# Minibinder variants against the RecR Toprim domain

The binder covers a patch on the Toprim domain of recombination protein RecR from Rhizobium meliloti, made of a helix, a neighboring β-strand and nearby loops. The helix displays both hydrophobic and charged side chains, and the strand offers backbone groups for hydrogen bonding.

Target sequence: AVIIVVEDVADLWALERAGAMNAAYHVLGGTLSPLDGIGPEDLNIRGLIDRVAKGGVRELIIAVNATVEGQTTAHYITDQLEGMEVRITRLAHGVP

Starting minibinder, 64 residues: GIVRFPAKHIQSADILHRQPDYFELNLNYKVDGKSFLYRIRGIVQLEGDELIAEIADVELEEEN

Predicted starting complex, target first:
């Protein structure tokens, strides 16, 4: 399976309206933000890691915003998946 | 009927069927430390910060 990782449901819906994307989405609930006190435990990252660890996920498409916070979040997720057999792809957020 | 899902509690959505006006999806939903799995069939749209489902059928299974 291919899972698309998004920040929130609005991003999920925008991708669905575009009609081009895979049918499985994982919603983080935001991005890492040290200034706002938002750490990994405040986001649905553990759930994502557990989901990949169960197997059957061959690709993870990270479709978070191309902000500093989004890049930080994508990097963190990639690090947490180190050693797992999954292809990690970045999708540039901002596609309408 | 119409069921509203505040977006902040939605953890994932697996879309099983996709047609122009009709969705079948599995929605993982977490509130107050509890997880729920909804299987939703119906017309689905996002309104503000809520996912609105005009539902032909919904099944709920509580997960912890």
């Amino acid at each position: 399976a291919v899972i698309i990782v998004v920040e929130d449901v609005a991003d999920l819906w925008a991708l669905e309206r575009a009609g081009a994307m895979n049918a499985a989405y994982h919603v983080l609930g935001g991005t890492l933000s040290p200034l706002d006190g938002i750490g990994p435990e405040d986001l649905n990252i553990r759930g994502l890691i557990d989901r990949v660890a169960k197997g059957g996920v061959r690709e993870l498409i990270i479709a978070v915003n191309a902000t500093v916070e989004g890049q930080t979040t994508a990097h963190y997720i990639t690090d947490q998946l180190e050693g797992m057999e999954v292809r990690i792809t970045r999708l540039a957020h901002g596609v309408p | 009927g119409i069921v509203r899902f505040p977006a902040k509690h939605i953890q994932s959505a697996d879309i099983l069927h996709r047609q122009p006006d009709y969705f079948e999806l599995n929605l993982n939903y977490k509130v107050d430390g509890k997880s729920f799995l909804y299987r939703i069939r119906g017309i689905v749209q996002l309104e503000g910060d809520e996912l609105i489902a005009e539902i032909a059928d919904v099944e709920l299974e509580e997960e912890n």

At the start, the binder's second strand pairs with the target strand, while side chains from its sheet and one loop meet the helix. All structures and effects described here come from computational prediction, not measurement. Target residues are always labeled as such, and the rest belong to the binder.

## Q11→D + A13→K

This pair is predicted to destabilize the complex relative to the starting design. Both positions lie on the second strand, where Q11 hydrogen-bonds to target V27 and N44, and A13 pairs with the backbone of target Y25. The variant cannot be placed reliably on the target. Charges may be hard to accommodate along the paired strands, but neither mutation is isolated. The starting sequence remains the working design.

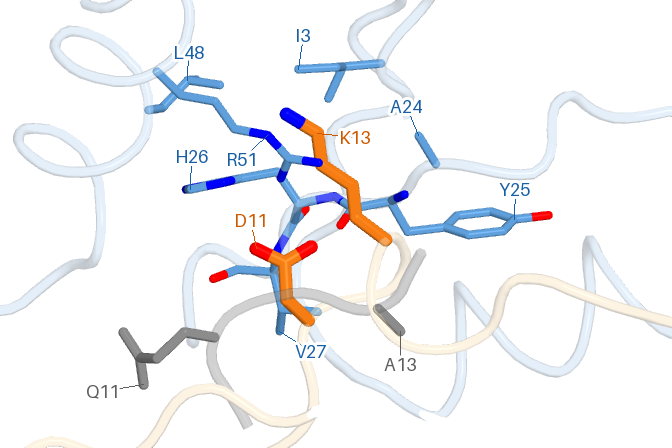
Q11→D + A13→K laid onto the earlier pose near target Y25, H26 and V27, with old side chains gray, new ones orange and target residues blue. Dashes in these pictures mark polar contacts in a single prediction; the text follows the consensus of the predictions, so the two can differ.

## A13→I + Q45→F

The calculation strongly favors this variant, which becomes the working design. I13 keeps the backbone bond to target Y25 and adds packing against target L12, although I15 loses its packing on target Y25. Position 45, on the fourth strand, only grazes target W13 before and after. Isoleucine suits a strand and plausibly fills space that alanine leaves empty, but the gain belongs to the pair.

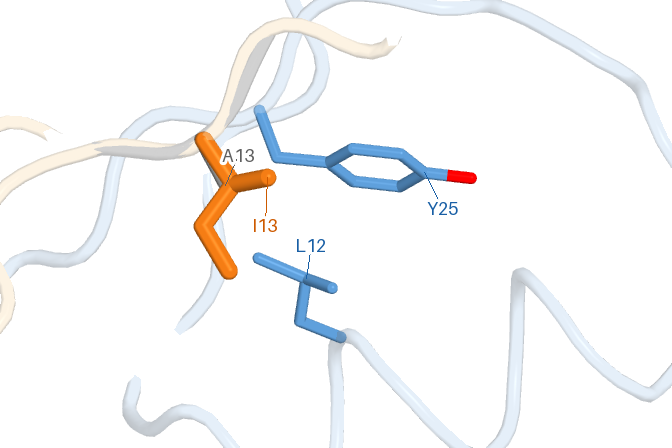
A13→I beside target L12 and Y25.

## Q11→L

Leucine here ranks about level with the working design and is not kept. It preserves the backbone bonds to target V27 and N44 and still packs against the latter, losing only the glutamine side-chain hydrogen bond. That bond appears to contribute little.

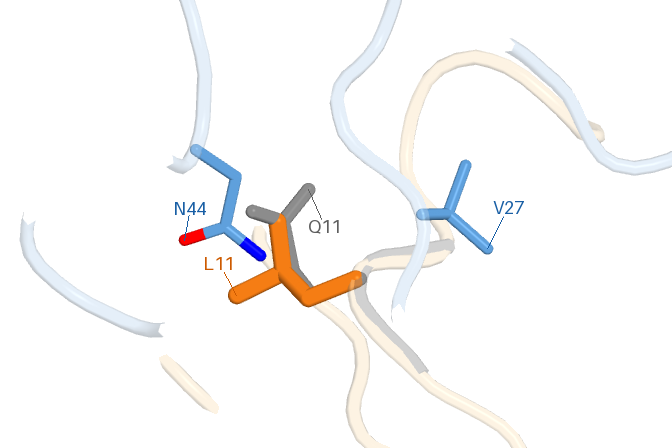
Q11→L with target V27 and N44.

## V44→L + L46→M

These fourth-strand mutations are expected to give a weaker binder and are dropped. L44 rests on target W13 as valine does. M46 retains target V9 and W13 but loses the contact that leucine makes with target A10. Since both replacements are hydrophobic, shape may be the issue, though either could be responsible.

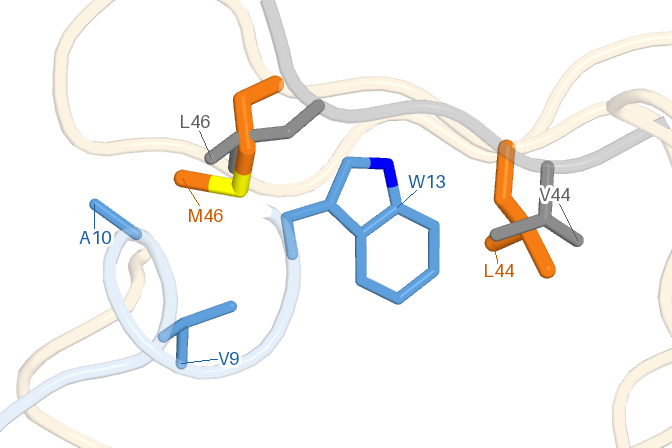
V44→L + L46→M facing target V9, A10 and W13.

## I15→S + R18→H

The variant ranks far worse, so both second-strand residues stay. I15 packs against target E16 and bonds to the backbone of target A23, whereas serine keeps only a faint contact with the latter. R18 packs on target E16 and forms a salt bridge with it, which the shorter, mostly neutral histidine replaces with a hydrogen bond. Lost packing, backbone pairing and charge attraction could all contribute.

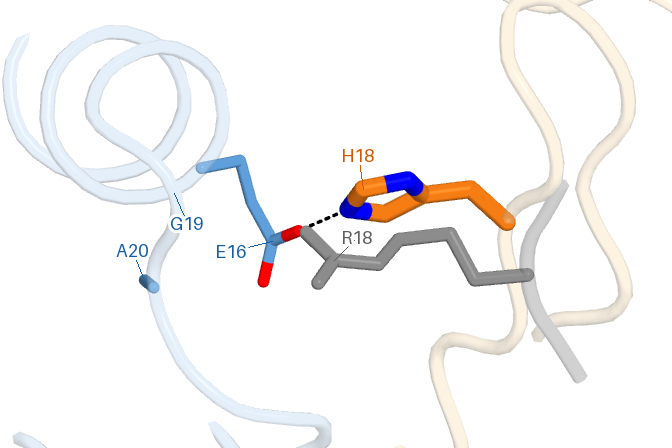
R18→H near target E16, G19 and A20.

## S12→T + R18→K + V44→I

Predicted stability is essentially unchanged, and the set is not adopted. T12 packs against target H26 and R51, which serine only brushes. K18 retains the salt bridge to target E16 without arginine's packing, and I44 stays on target W13. These conservative exchanges may each be tolerated, or small gains and losses may cancel.

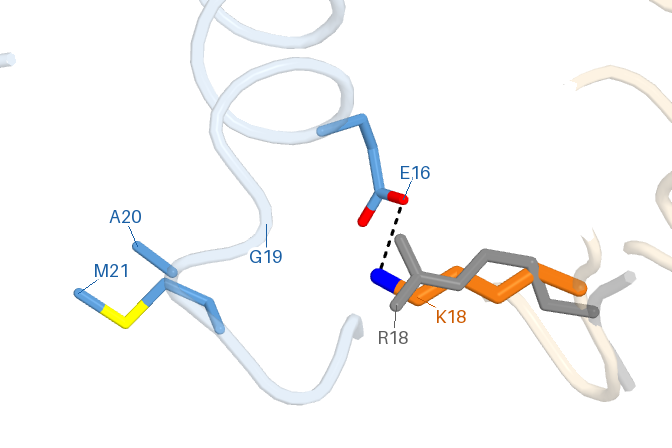
R18→K near target E16, A20 and M21.

## I10→F

This single mutation is strongly disfavored by the calculation, and I10 is retained. Isoleucine packs against target V9 from the loop before the second strand. With phenylalanine, no dependable binding arrangement emerges, which suggests that the site has trouble accommodating a larger, rigid ring.

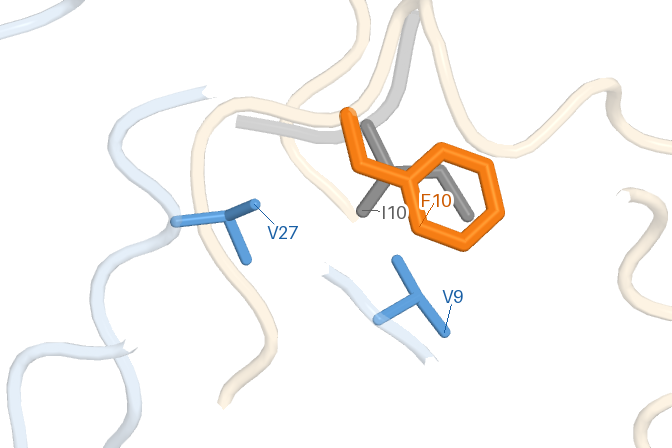
I10→F with target V9 and V27.

## L46→K

Lysine at 46 is predicted to destabilize the complex greatly and is rejected. Leucine covers a nonpolar patch formed by target V9, A10 and W13. The variant's position on the target is uncertain, but a likely cost is putting a charge against a surface that cannot compensate for it.

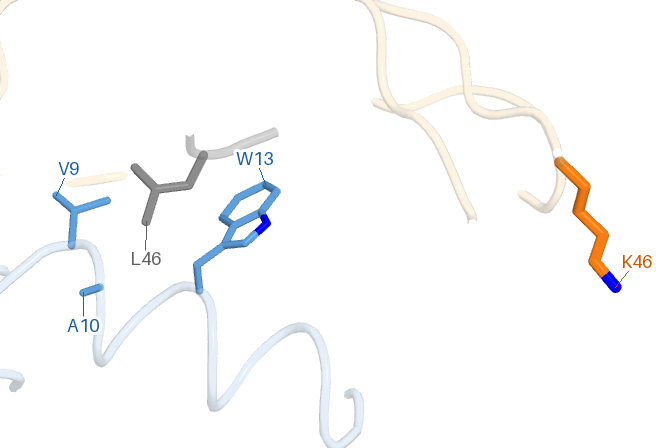
L46→K laid onto the earlier pose beside target V9, A10 and W13.

## Q11→Y + S12→V + I15→N

A much weaker binder is expected from this combination, and the working design stands. The original residues span the paired strand, from Q11 at target V27, through the lightly engaged S12, to I15 at target E16 and A23. The variant has no trustworthy docking geometry. A polar residue at 15 is a plausible cause, as in the serine variant, but the other mutations cannot be excluded.

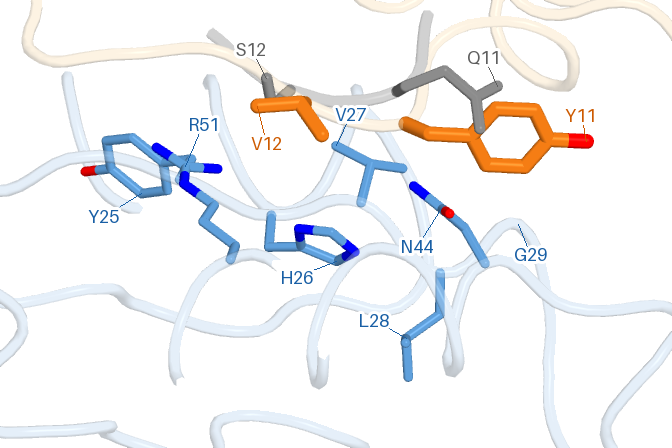
Q11→Y + S12→V near target H26, V27, N44 and R51.

## F23→R

Arginine at this third-strand position is predicted to stabilize the complex and is carried forward. Phenylalanine's packing on target W13 gives way to a salt bridge with target E16, and I15 regains its contact with target Y25. Placing another positive charge beside the glutamate seems to outweigh the lost aromatic contact, perhaps because other binder residues still cover the tryptophan.

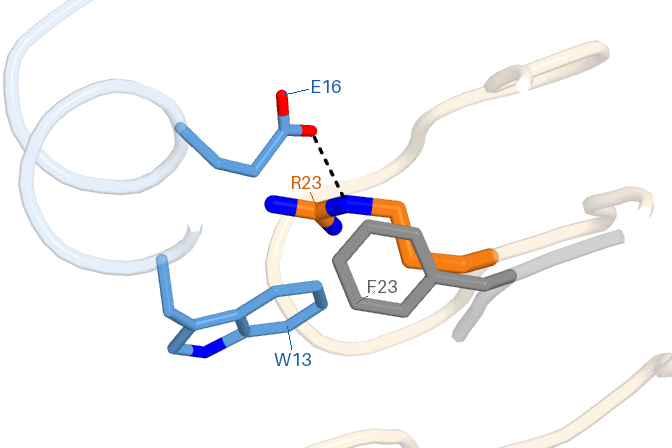
F23→R with target W13 and E16.

## I15→K + R23→A

This pair ranks far below the working design and is discarded. It replaces the isoleucine that packs on target E16 and Y25 and removes the R23 salt bridge to target E16. No reliable complex is predicted, so the new contacts are unknown. A positive charge at 15 apparently cannot make up for those losses.

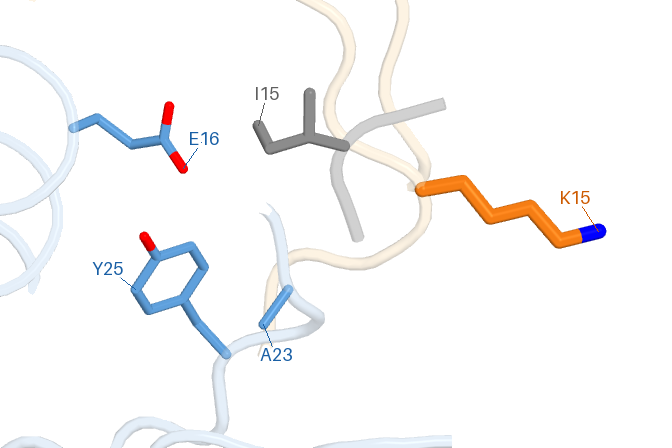
I15→K near target E16, A23 and Y25.

## E61→L

The calculation favors E61→L, and it joins the working design. Neither residue makes a persistent target contact from this site on the sixth strand, so the interface does not explain the gain. An effect on the binder's own sheet is possible.

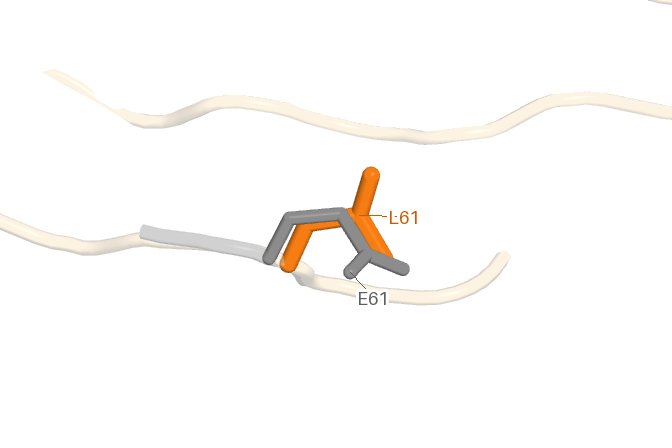
E61→L, with no target residue close enough to draw.

## Q11→L with R23 and L61 in place

In this background, Q11→L again leaves the ranking about the same, and Q11 stays. The backbone bond to target V27 persists, while a backbone bond to target N44 takes the place of the side-chain one. The position seems to work mainly through its main chain.

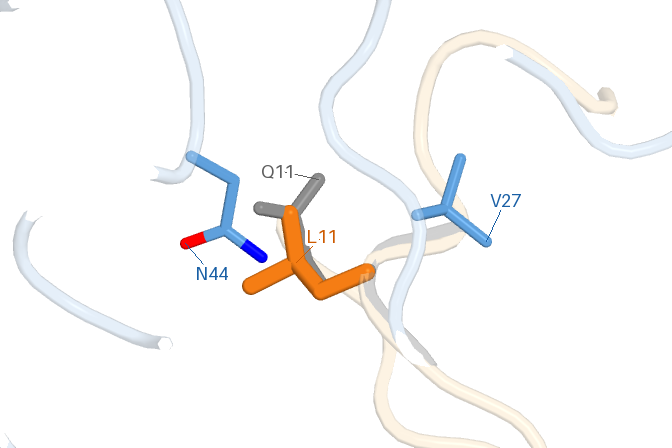
Q11→L beside target V27 and N44.

## N26→D + I52→V

These mutations are computed to be roughly neutral and are not carried forward. They sit on the third and fifth strands, and neither position engages the target consistently before or after.

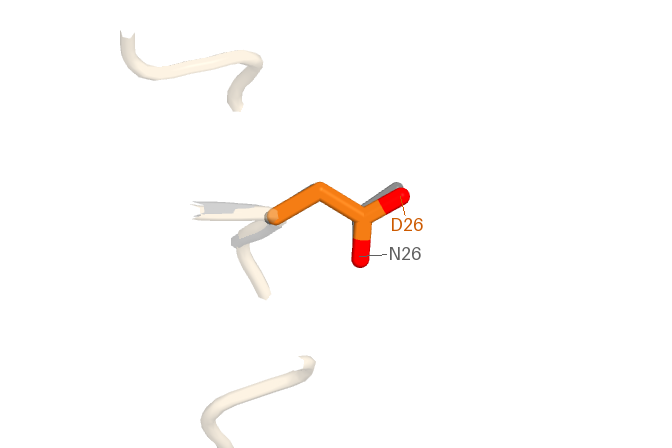
N26→D, with no target residue in drawing range.

## G1→Q + P20→G + I52→V

This variant is expected to be a stronger binder and becomes the working design. None of the mutated positions holds a steady target contact, and R18 loses its packing on target E16, so contacts do not account for the result. I52→V also occurs in the preceding neutral pair, which tentatively points to the loop mutations. Glycine at 20 might let the loop between R18 and R23 settle differently, but no variant isolates it.

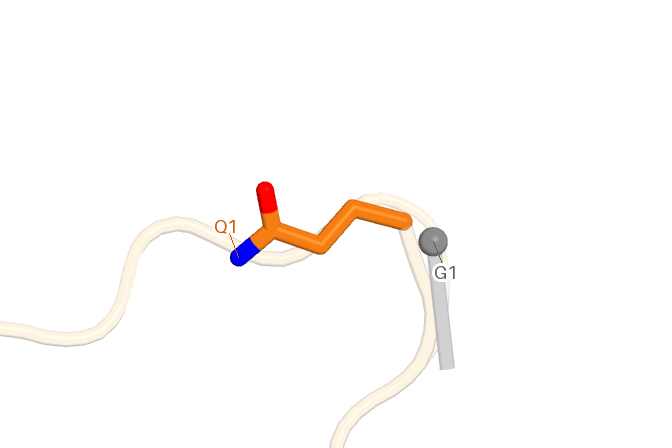
G1→Q, with no target residue near enough to show.

## R23→K

Lysine ranks worse here, and R23 is kept. K23 preserves the salt bridge to target E16 and adds packing on target W13 and E16, while R18 also regains packing on that glutamate. These added contacts do not explain the decline. Arginine's broad guanidinium group may simply meet the carboxylate with better geometry.

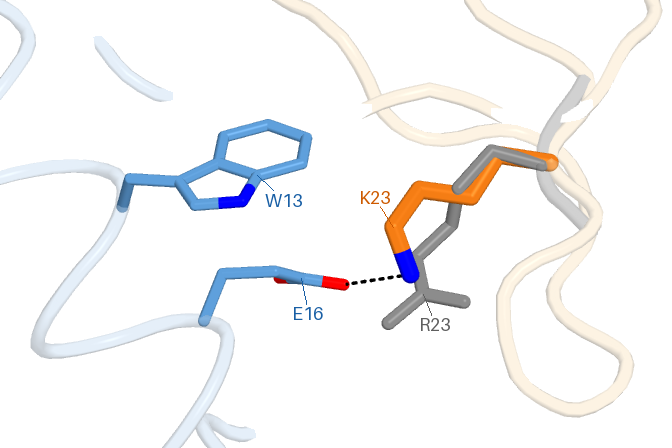
R23→K with target W13 and E16.

## I13→E

A large destabilization is predicted for I13→E, so isoleucine stays. Glutamate keeps the packing on target L12 and the backbone bond to target Y25, and it adds packing and a hydrogen bond with target W13. The likely penalty is stripping water from a carboxylate in hydrophobic surroundings, which the new bond would not repay.

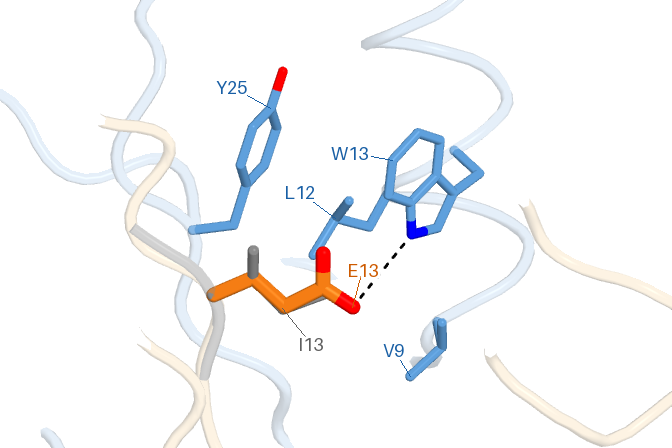
I13→E among target V9, L12, W13 and Y25.

## Q11→L with Q1, G20 and V52 in place

The calculation once more shows no real preference, and the working design keeps Q11. Leucine holds the backbone bond to target V27 but loses the hydrogen bonds to target N44, while R18 recovers packing on target E16. Across these backgrounds, the glutamine side-chain bond looks dispensable.

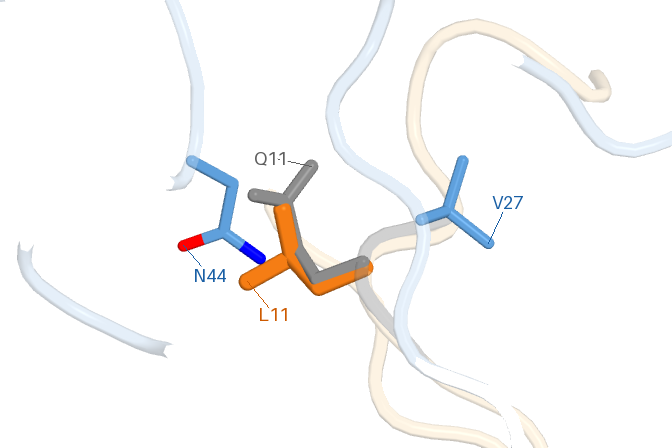
Q11→L next to target V27 and N44.

## The final design and what the target wants

The best design overall carries G1→Q + A13→I + P20→G + F23→R + Q45→F + I52→V + E61→L. It ranks far better than the start, and its interface is predicted with confidence.

Final sequence: QIVRFPAKHIQSIDILHRQGDYRELNLNYKVDGKSFLYRIRGIVFLEGDELVAEIADVELLEEN

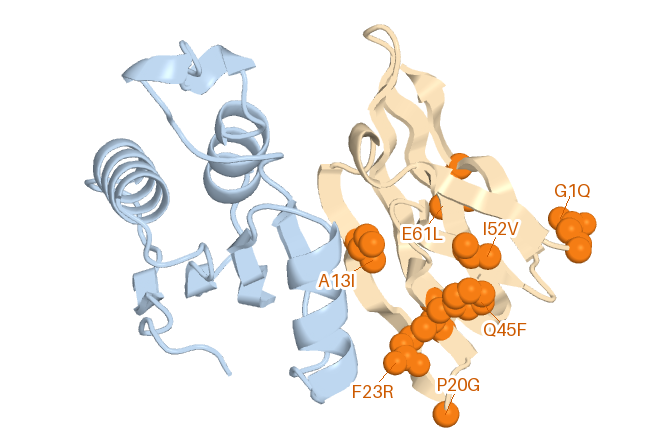
The whole final complex, with the target pale blue, the binder pale orange and side chains that differ from the start as orange spheres.

The predictions favor a binder strand that pairs with target V27 and Y25 through the backbone of positions 11 and 13. Glutamine and leucine serve about equally at 11. Around this pairing, they favor aliphatic side chains: A7 and I10 on target V9, I13 on target L12, and I15 on target E16 and Y25. L46 spans target V9, A10 and W13, with V44 and L51 also covering the tryptophan.

Farther along the helix, the preferred design matches charges. R18 and R23 both form salt bridges with target E16, and D21, which is never varied, forms one with target R17. Arginine is favored over lysine and phenylalanine at 23, while lysine appears tolerable at 18 in the one combination that includes it.

The predictions argue against charge at the hydrophobic positions 13 and 46, and against phenylalanine at 10. Every variant with a polar or charged residue at 15 also ranks far worse, though always alongside other mutations. Extra contacts alone do not ensure a better ranking, and the calculation appears to favor side chains whose shape and polarity match the patch they cover.